# Side-chain changes in a nanobody designed against Salinimonas pullulanase

The nanobody covered a surface of Salinimonas pullulanase made mostly of loops, with a short helix and stretches of strand. Acidic side chains lay among aromatic and aliphatic ones across this patch. All structures and outcomes described here were predicted by computation, and none was measured.

Target sequence: MAGCSSSSVVNQLPGMNSSPSIEFSKLYLRGVFNWWEASAPYRLNEGDEGWYTDIELIADGQPYDFKVSDKVWTPAQTCGAKYQGQHVVALDTVFLVCGSDAQNLQFTPTTTDTYRFTFASASGNEIRLTITRTPD

Starting nanobody: QVQLVESGGGLVQAGGSLRLSCAASGITFRLYLMAWYRQDPGKQRALVARILLGGKTDYDDSVKGRFTISRDNAKNTVHLQMNSLKPEDTAVYYCNARYYRRYEEYWGQGTQVTVSS

The predicted pose of the binder on its target:
């Protein structure tokens, strides 16, 4: 929280705590791999490093478009790229925006394998994403 | 030419078991999500069980703990083991295949399951 926020609030705490929080337990990984459906196998699970789900992806040379959201695409609970087609590189941390303007992310696996998508809190209306390979 | 051929239906007493099988041809089977749906007379088909590419499963609440879906990518088959059958499980059961990337969907002809009390 930058010091400038204290000058804008008369009787309230900094506005950062007034934003709707992300309800990770109600989110699903939604993308081309599941026809953008919210189904139980793609629901996020709580783990040591954040909220995750593991999915098998076929490495066919094409990107997978995806977002994370609840069952009904609530804007504040829909998180994705800051611009259309933002590519995620495995092992890198990517910051996602949550809101009605969240765009599709893209991930292109290099091998056919099981991949772990891990989401965690960040500041404001953003969350973090890391994609790792989970060996069988 | 894609074909999904169901077998294993029939008449069974309540509390009994059946194993449905679906043999697929004309597709690269491992690239399809496989499912079983049921249809009651005059109603739309409803999902019973689904198995994803990596083997994760999804079940309708009414069949959890009683039905088990499985797939064999080497034999291009999907199965539904139906245990502890109830009269309300009576329906036509359909095999379904969905491609993993784009909308592309195939259905079998269905197999009748009848559970007598």
């Amino acid at each position: 929280m930058a010091g400038c926020s204290s000058s804008s609030v008369v009787n309230q705490l900094p506005g950062m705590n007034s934003s709707p929080s992300i309800e990770f337990s109600k989110l699903y990984l939604r993308g081309v791999f599941n026809w953008w459906e919210a189904s139980a196998p793609y629901r996020l699970n709580e783990g040591d490093e954040g909220w995750y789900t593991d999915i098998e992806l076929i490495a066919d040379g094409q990107p997978y478009d995806f977002k994370v959201s609840d069952k009904v695409w609530t804007p504040a609970q829909t998180c994705g790229a800051k611009y259309q087609g933002q590519h995620v590189v495995a092992l890198d941390t990517v910051f996602l925006v949550c809101g009605s303007d969240a765009q599709n992310l893209q991930f292109t696996p290099t091998t056919t394998d099981t991949y772990r998508f891990t989401f965690a809190s960040a500041s404001g209306n953003e969350i973090r994403l890391t994609i790792t390979r989970t060996p069988d | 030419q894609v074909q999904l051929v169901e077998s294993g239906g029939g008449l069974v007493q309540a509390g009994g078991s059946l194993r449905l099988s679906c043999a697929a041809s004309g597709i690269t089977f491992r690239l399809y999500l496989m499912a079983w749906y049921r249809q009651d007379p005059g109603k739309q088909r409803a999902l019973v069980a689904r198995i994803l590419l990596g083997g994760k499963t999804d079940y309708d609440d009414s069949v959890k703990g009683r039905f088990t879906i499985s797939r064999d990518n080497a034999k291009n088959t999907v199965h539904l083991q139906m245990n502890s059958l109830k009269p309300e499980d009576t329906a036509v059961y359909y095999c379904n295949a969905r491609y993993y990337r784009r909308y592309e969907e195939y259905w079998g002809q269905g197999t009748q399951v009848t559970v007598s009390s």

Residues are numbered sequentially along each chain, not by an antibody scheme, and belong to the binder unless assigned to the target. Of the three binding loops, CDR1 initially touched target Ile58, CDR2 lay across target Pro41, Tyr42, Glu56 and Ile58, and CDR3 reached target Trp35, Glu37 and the stretch from Asp60 to Tyr64. Each candidate was made from the best design so far, called the working design.

## 1. Positions 57, 100 and 101

Changing threonine 57 to isoleucine, tyrosine 100 to arginine and arginine 101 to serine put predicted affinity behind the starting design, which was retained. The candidate could not be placed reliably. Tyr100 had packed against target Ile58 and Tyr64, and Arg101 had formed a salt bridge with target Asp60, so their removal plausibly explained the decline.

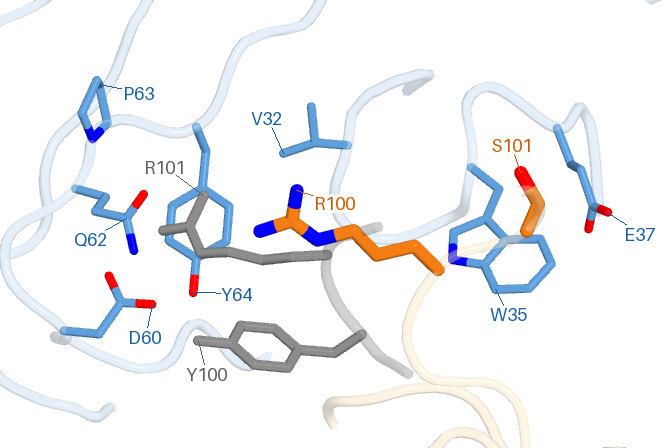
Tyrosine 100 to arginine and arginine 101 to serine, overlaid on the earlier pose, with old side chains gray, new ones orange and target residues, including Asp60 and Tyr64, blue. Each close-up shows one of several predicted models, with close polar atoms joined by dashes; the text counts only contacts that most of the models share.

## 2. Positions 29, 99 and 102

With phenylalanine 29 to serine, tyrosine 99 to histidine and arginine 102 to tyrosine, the candidate ranked above the working design in predicted binding and replaced it. Position 29 made no lasting contact either way. His99 only grazed target Trp35, where Tyr99 had made a backbone hydrogen bond, and Tyr102 added a light touch on target Gln62. Elsewhere, Tyr32 gained a hydrogen bond to target Tyr42 and Glu105 packed against target Trp35, perhaps outweighing contacts lost by Leu31 and Gly54.

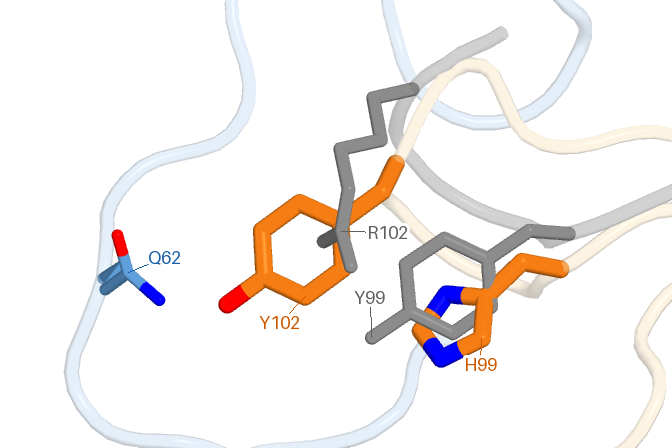
Arginine 102 to tyrosine and tyrosine 99 to histidine, with target Gln62.

## 3. Positions 33, 58 and 103

The next candidate combined leucine 33 to glutamate, aspartate 58 to tryptophan and tyrosine 103 to arginine. It was predicted to bind far more strongly and became the working design. Unlike leucine, Glu33 engaged target Tyr42, through packing and a hydrogen bond. The larger Trp58 covered target Ala40 as well as Pro41. Arg103 preserved the packing against target Trp35 and added a hydrogen bond to its backbone. Any of these could have contributed.

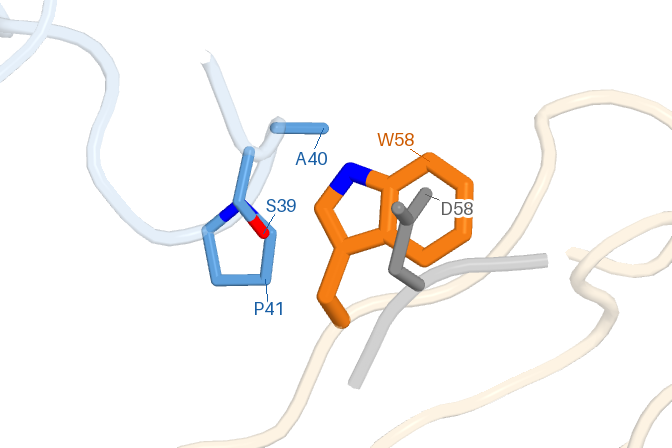
Aspartate 58 to tryptophan, with target Ser39, Ala40 and Pro41.

## 4. Positions 31, 100 and 101

After leucine 31 to proline, tyrosine 100 to arginine and arginine 101 to serine, modelled binding fell far short of the working design. No dependable pose emerged. Leu31 had only brushed target Ile58, and the CDR3 changes repeated those of candidate 1, again suggesting a cost to losing contacts around target Asp60.

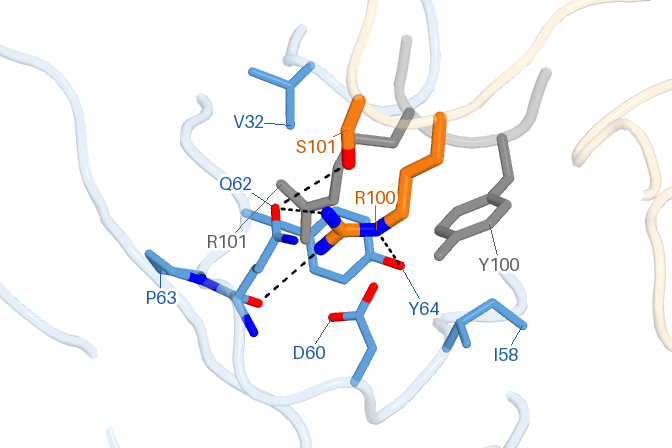
Tyrosine 100 to arginine and arginine 101 to serine, with target Ile58, Asp60 and Tyr64.

## 5. Positions 53, 101 and 104

Predicted affinity for leucine 53 to phenylalanine, arginine 101 to lysine and glutamate 104 to glutamine came out far behind the working design. Lys101 kept the salt bridge to target Asp60 but lost arginine's packing and its hydrogen bonds to the backbone of target Gln62 and Pro63. Charge alone may therefore not replace the flat guanidinium group, with its several donors. Phe53 also gave up leucine's packing against target Glu56 and Ile58, while position 104 stayed peripheral.

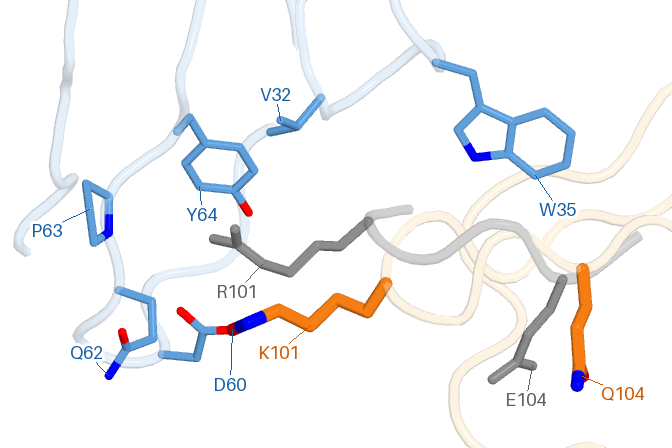
Arginine 101 to lysine and glutamate 104 to glutamine, with target Trp35, Asp60 and Gln62.

## 6. Positions 98, 100 and 101

With arginine 98 to histidine, tyrosine 100 to valine and arginine 101 to tyrosine, the candidate was predicted to rank far below the working design. Its placement was uncertain, but it lacked the arginines that had paired with target Glu37 and Asp60, probably a poor match for this acidic surface.

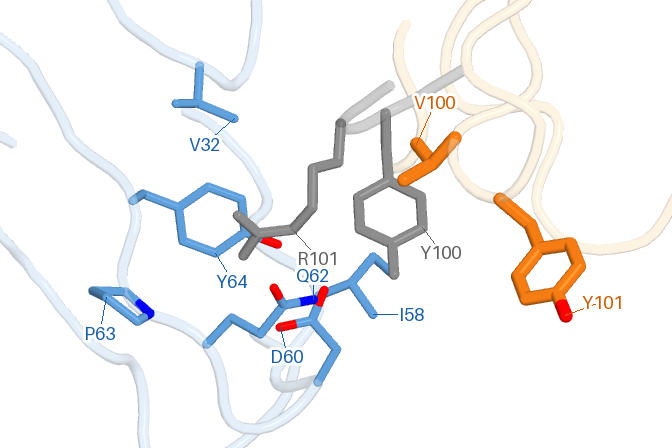
Arginine 101 to tyrosine and tyrosine 100 to valine, overlaid on the earlier pose, with target Ile58, Asp60 and Tyr64.

## 7. Positions 31, 98 and 100

Leucine 31 to glutamine, arginine 98 to serine and tyrosine 100 to histidine were evaluated together. Computed binding was far weaker than for the working design. Ser98 and His100 retained packing but lost, respectively, the salt bridge to target Glu37 and the hydrogen bond to target Asp60. Gln31 made no lasting contact. The polar losses seemed the likely cause, even though Arg103 took over pairing with target Glu37.

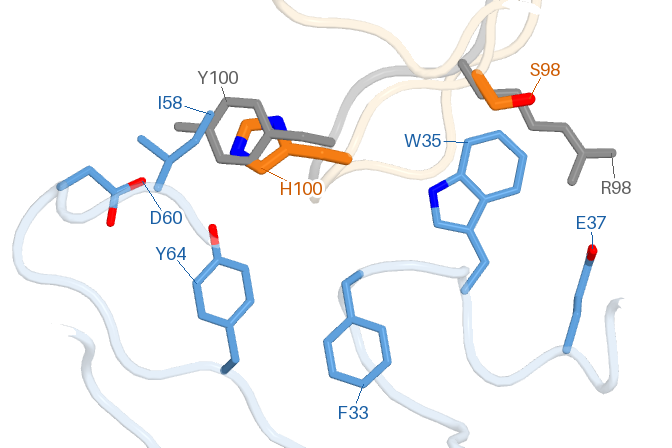
Tyrosine 100 to histidine and arginine 98 to serine, with target Trp35, Glu37 and Asp60.

## 8. Positions 30, 33 and 58

The candidate with arginine 30 to serine, glutamate 33 to leucine and tryptophan 58 to aspartate underperformed the working design in predicted binding. Position 30 stayed off the interface. The reversions removed Glu33's contacts with target Tyr42 and Trp58's with target Ala40. Tyr102 and Arg103 also lost hydrogen bonds to target Trp35, so the cost may have been partly indirect.

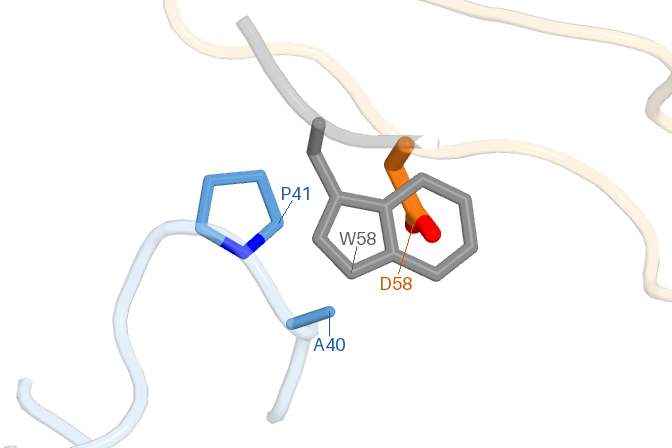
Tryptophan 58 to aspartate, with target Ala40 and Pro41.

## 9. Positions 53, 54 and 98

Changing leucine 53 to glycine, glycine 54 to tyrosine and arginine 98 to isoleucine left expected affinity far behind the working design. The complex could not be modelled confidently. Losing leucine's packing against target Glu56 and Ile58, crowding at position 54, or losing the salt bridge to target Glu37 could each have mattered.

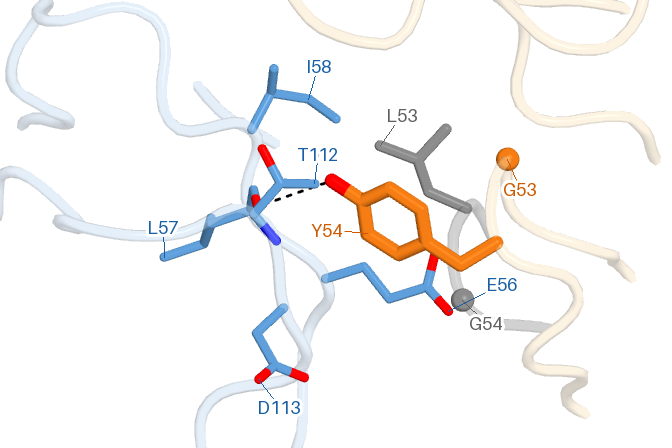
Glycine 54 to tyrosine and leucine 53 to glycine, with target Glu56, Leu57 and Ile58.

## 10. Positions 55 and 58

With glycine 55 to aspartate and tryptophan 58 to aspartate, the candidate ranked higher in predicted binding and became the working design. Position 55 still had no stable partner, Asp58 packed against target Pro41 alone, and Glu33 let go of target Tyr42. Meanwhile, Lys56 gained packing against target Pro41, and Tyr100 against target Asp60. These mixed shifts did not clearly explain the gain, but tryptophan was evidently dispensable alongside Asp55.

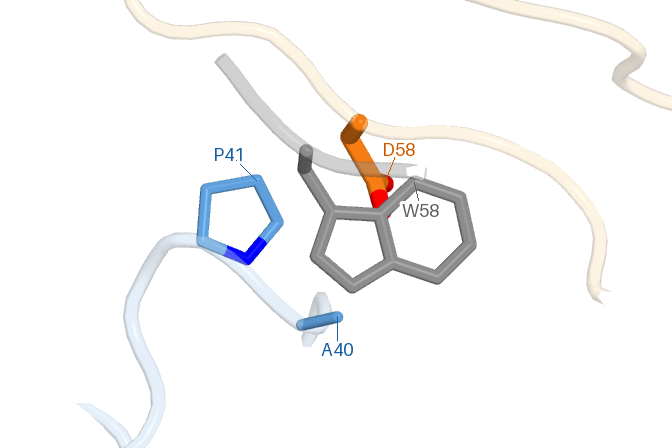
Tryptophan 58 to aspartate, beside target Ala40 and Pro41.

## 11. Positions 50, 100 and 101

This candidate carried arginine 50 to phenylalanine, tyrosine 100 to phenylalanine and arginine 101 to glutamate. It was predicted to bind far more weakly than the working design, and its pose was unresolved. Arg50 had made only marginal contact. Phe100 lacked the hydroxyl suited to target Asp60, and Glu101 would probably repel that same carboxylate.

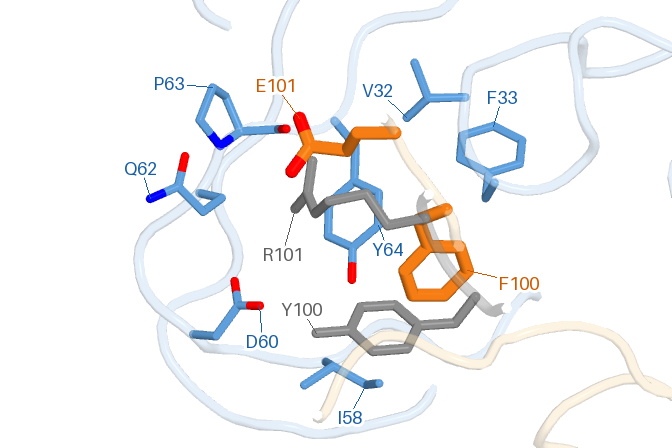
Tyrosine 100 to phenylalanine and arginine 101 to glutamate, with target Ile58, Asp60 and Tyr64.

## 12. Positions 31, 54 and 58

Following leucine 31 to phenylalanine, glycine 54 to leucine and aspartate 58 to glutamate, modelled binding greatly underperformed the working design. Positions 31 and 58 kept their partners, and Leu54 packed against target Glu56, which glycine had only skimmed. The contacts did not explain the loss, although the loop may need glycine's backbone freedom.

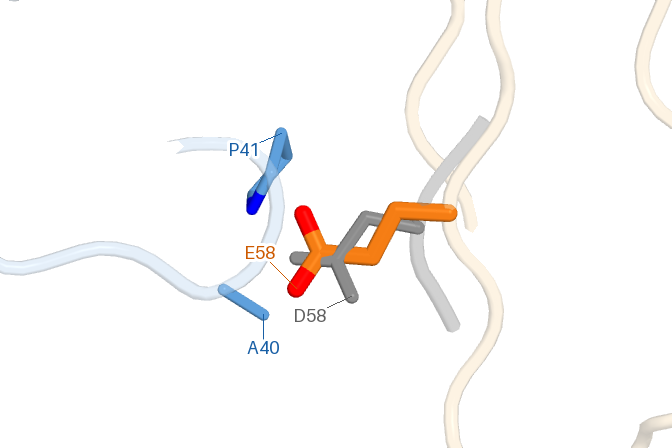
Aspartate 58 to glutamate, with target Ala40 and Pro41.

## 13. Positions 58, 101 and 103

Computed affinity for aspartate 58 to tryptophan, arginine 101 to methionine and arginine 103 to tyrosine came out far behind the working design. No trustworthy pose was found. Trp58 and Tyr103 had each appeared in earlier working designs, so suspicion fell mainly on Met101, which cannot form a salt bridge with target Asp60.

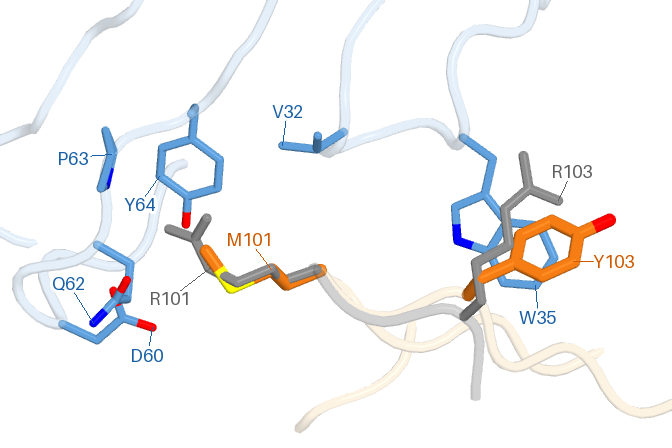
Arginine 101 to methionine and arginine 103 to tyrosine, with target Trp35, Asp60 and Tyr64.

## 14. Positions 53 and 56

With leucine 53 to arginine and lysine 56 to leucine, predicted binding ranked far below the working design. Arg53 gained a salt bridge to target Glu56 but no longer packed against target Ile58. Leu56 lost lysine's hydrogen bonds to the backbone of target Pro41 and Asp54, and Tyr100 disengaged from target Ile58 and Asp60. The new charge pair apparently could not compensate.

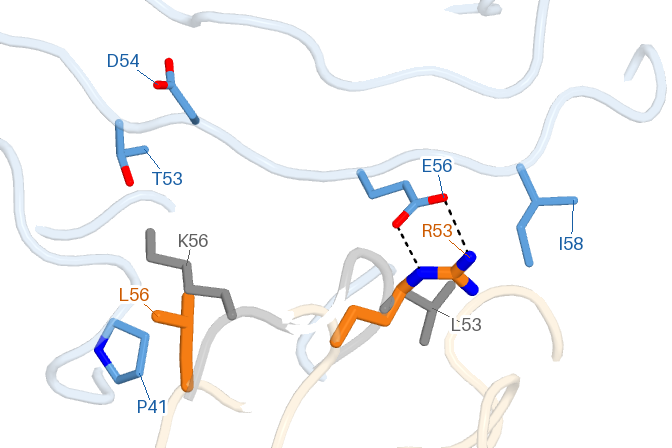
Leucine 53 to arginine and lysine 56 to leucine, with target Pro41, Asp54, Glu56 and Ile58.

## 15. Positions 101 and 104

Arginine 101 to tyrosine was evaluated with glutamate 104 to threonine. Binding was predicted to be far weaker than for the working design, with no reliable placement. Glu104 had scarcely reached target Trp35, making the loss of arginine's charge and hydrogen bonds the likelier cause.

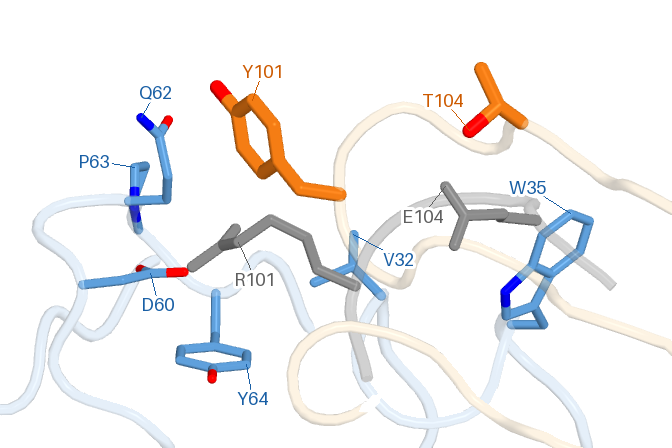
Arginine 101 to tyrosine and glutamate 104 to threonine, with target Trp35, Asp60 and Tyr64.

## 16. Positions 56 and 101

The candidate with lysine 56 to glutamine and arginine 101 to glutamine fell far short of the working design in predicted binding. Its pose remained uncertain. Both original side chains had hydrogen-bonded to the target backbone, and the shorter, neutral glutamine may have lacked the reach or charge to substitute.

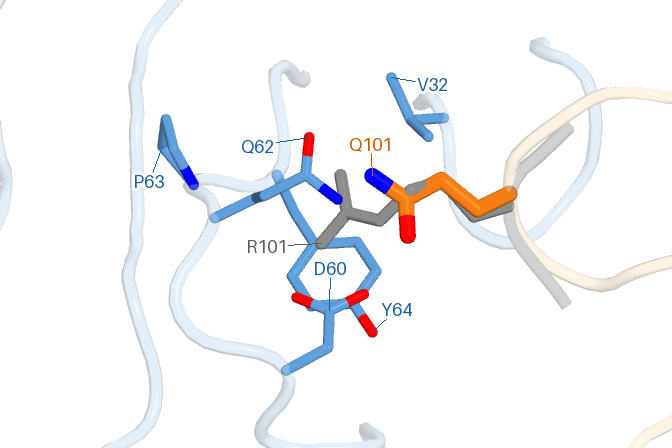
Arginine 101 to glutamine, overlaid on the earlier pose, with target Asp60, Gln62, Pro63 and Tyr64.

## Final design and target preferences

Candidate 10 was the best overall, with a confidently modelled interface and far better predicted binding than the start. It carried Ser29, Glu33, Asp55, His99, Tyr102 and Arg103.

Final nanobody: QVQLVESGGGLVQAGGSLRLSCAASGITSRLYEMAWYRQDPGKQRALVARILLGDKTDYDDSVKGRFTISRDNAKNTVHLQMNSLKPEDTAVYYCNARHYRYREEYWGQGTQVTVSS

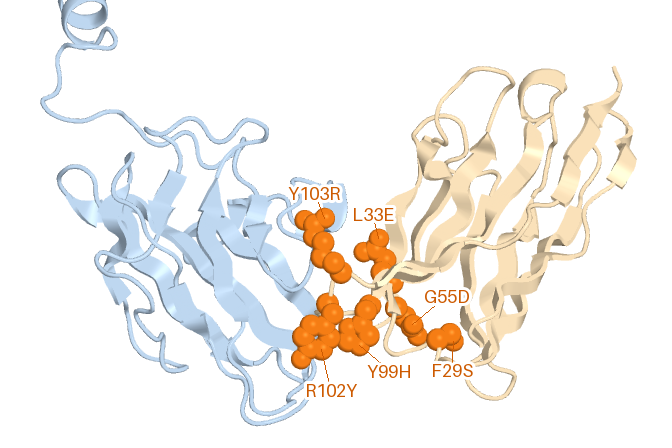
The final complex, with the target pale blue, the binder pale orange and side chains differing from the start as orange spheres.

The predictions favored a CDR3 combining positive charge, hydrogen bonding and packing: Arg98 against target Trp35 and Glu37, Tyr100 against target Ile58, Asp60 and Tyr64, Arg101 at target Asp60 and the neighboring backbone, and Arg103 against target Trp35. In CDR2 they favored aliphatic Leu52 and Leu53 over target Pro41, Tyr42 and Ile58, with Lys56 reaching the target backbone. Position 58 did not require bulk.

They disfavored every candidate that replaced Arg101, even with lysine, along with those that replaced Leu53, Lys56, Arg98 or Tyr100, or put a large side chain at Gly54. Because changes always came in groups, these individual preferences remained inferences.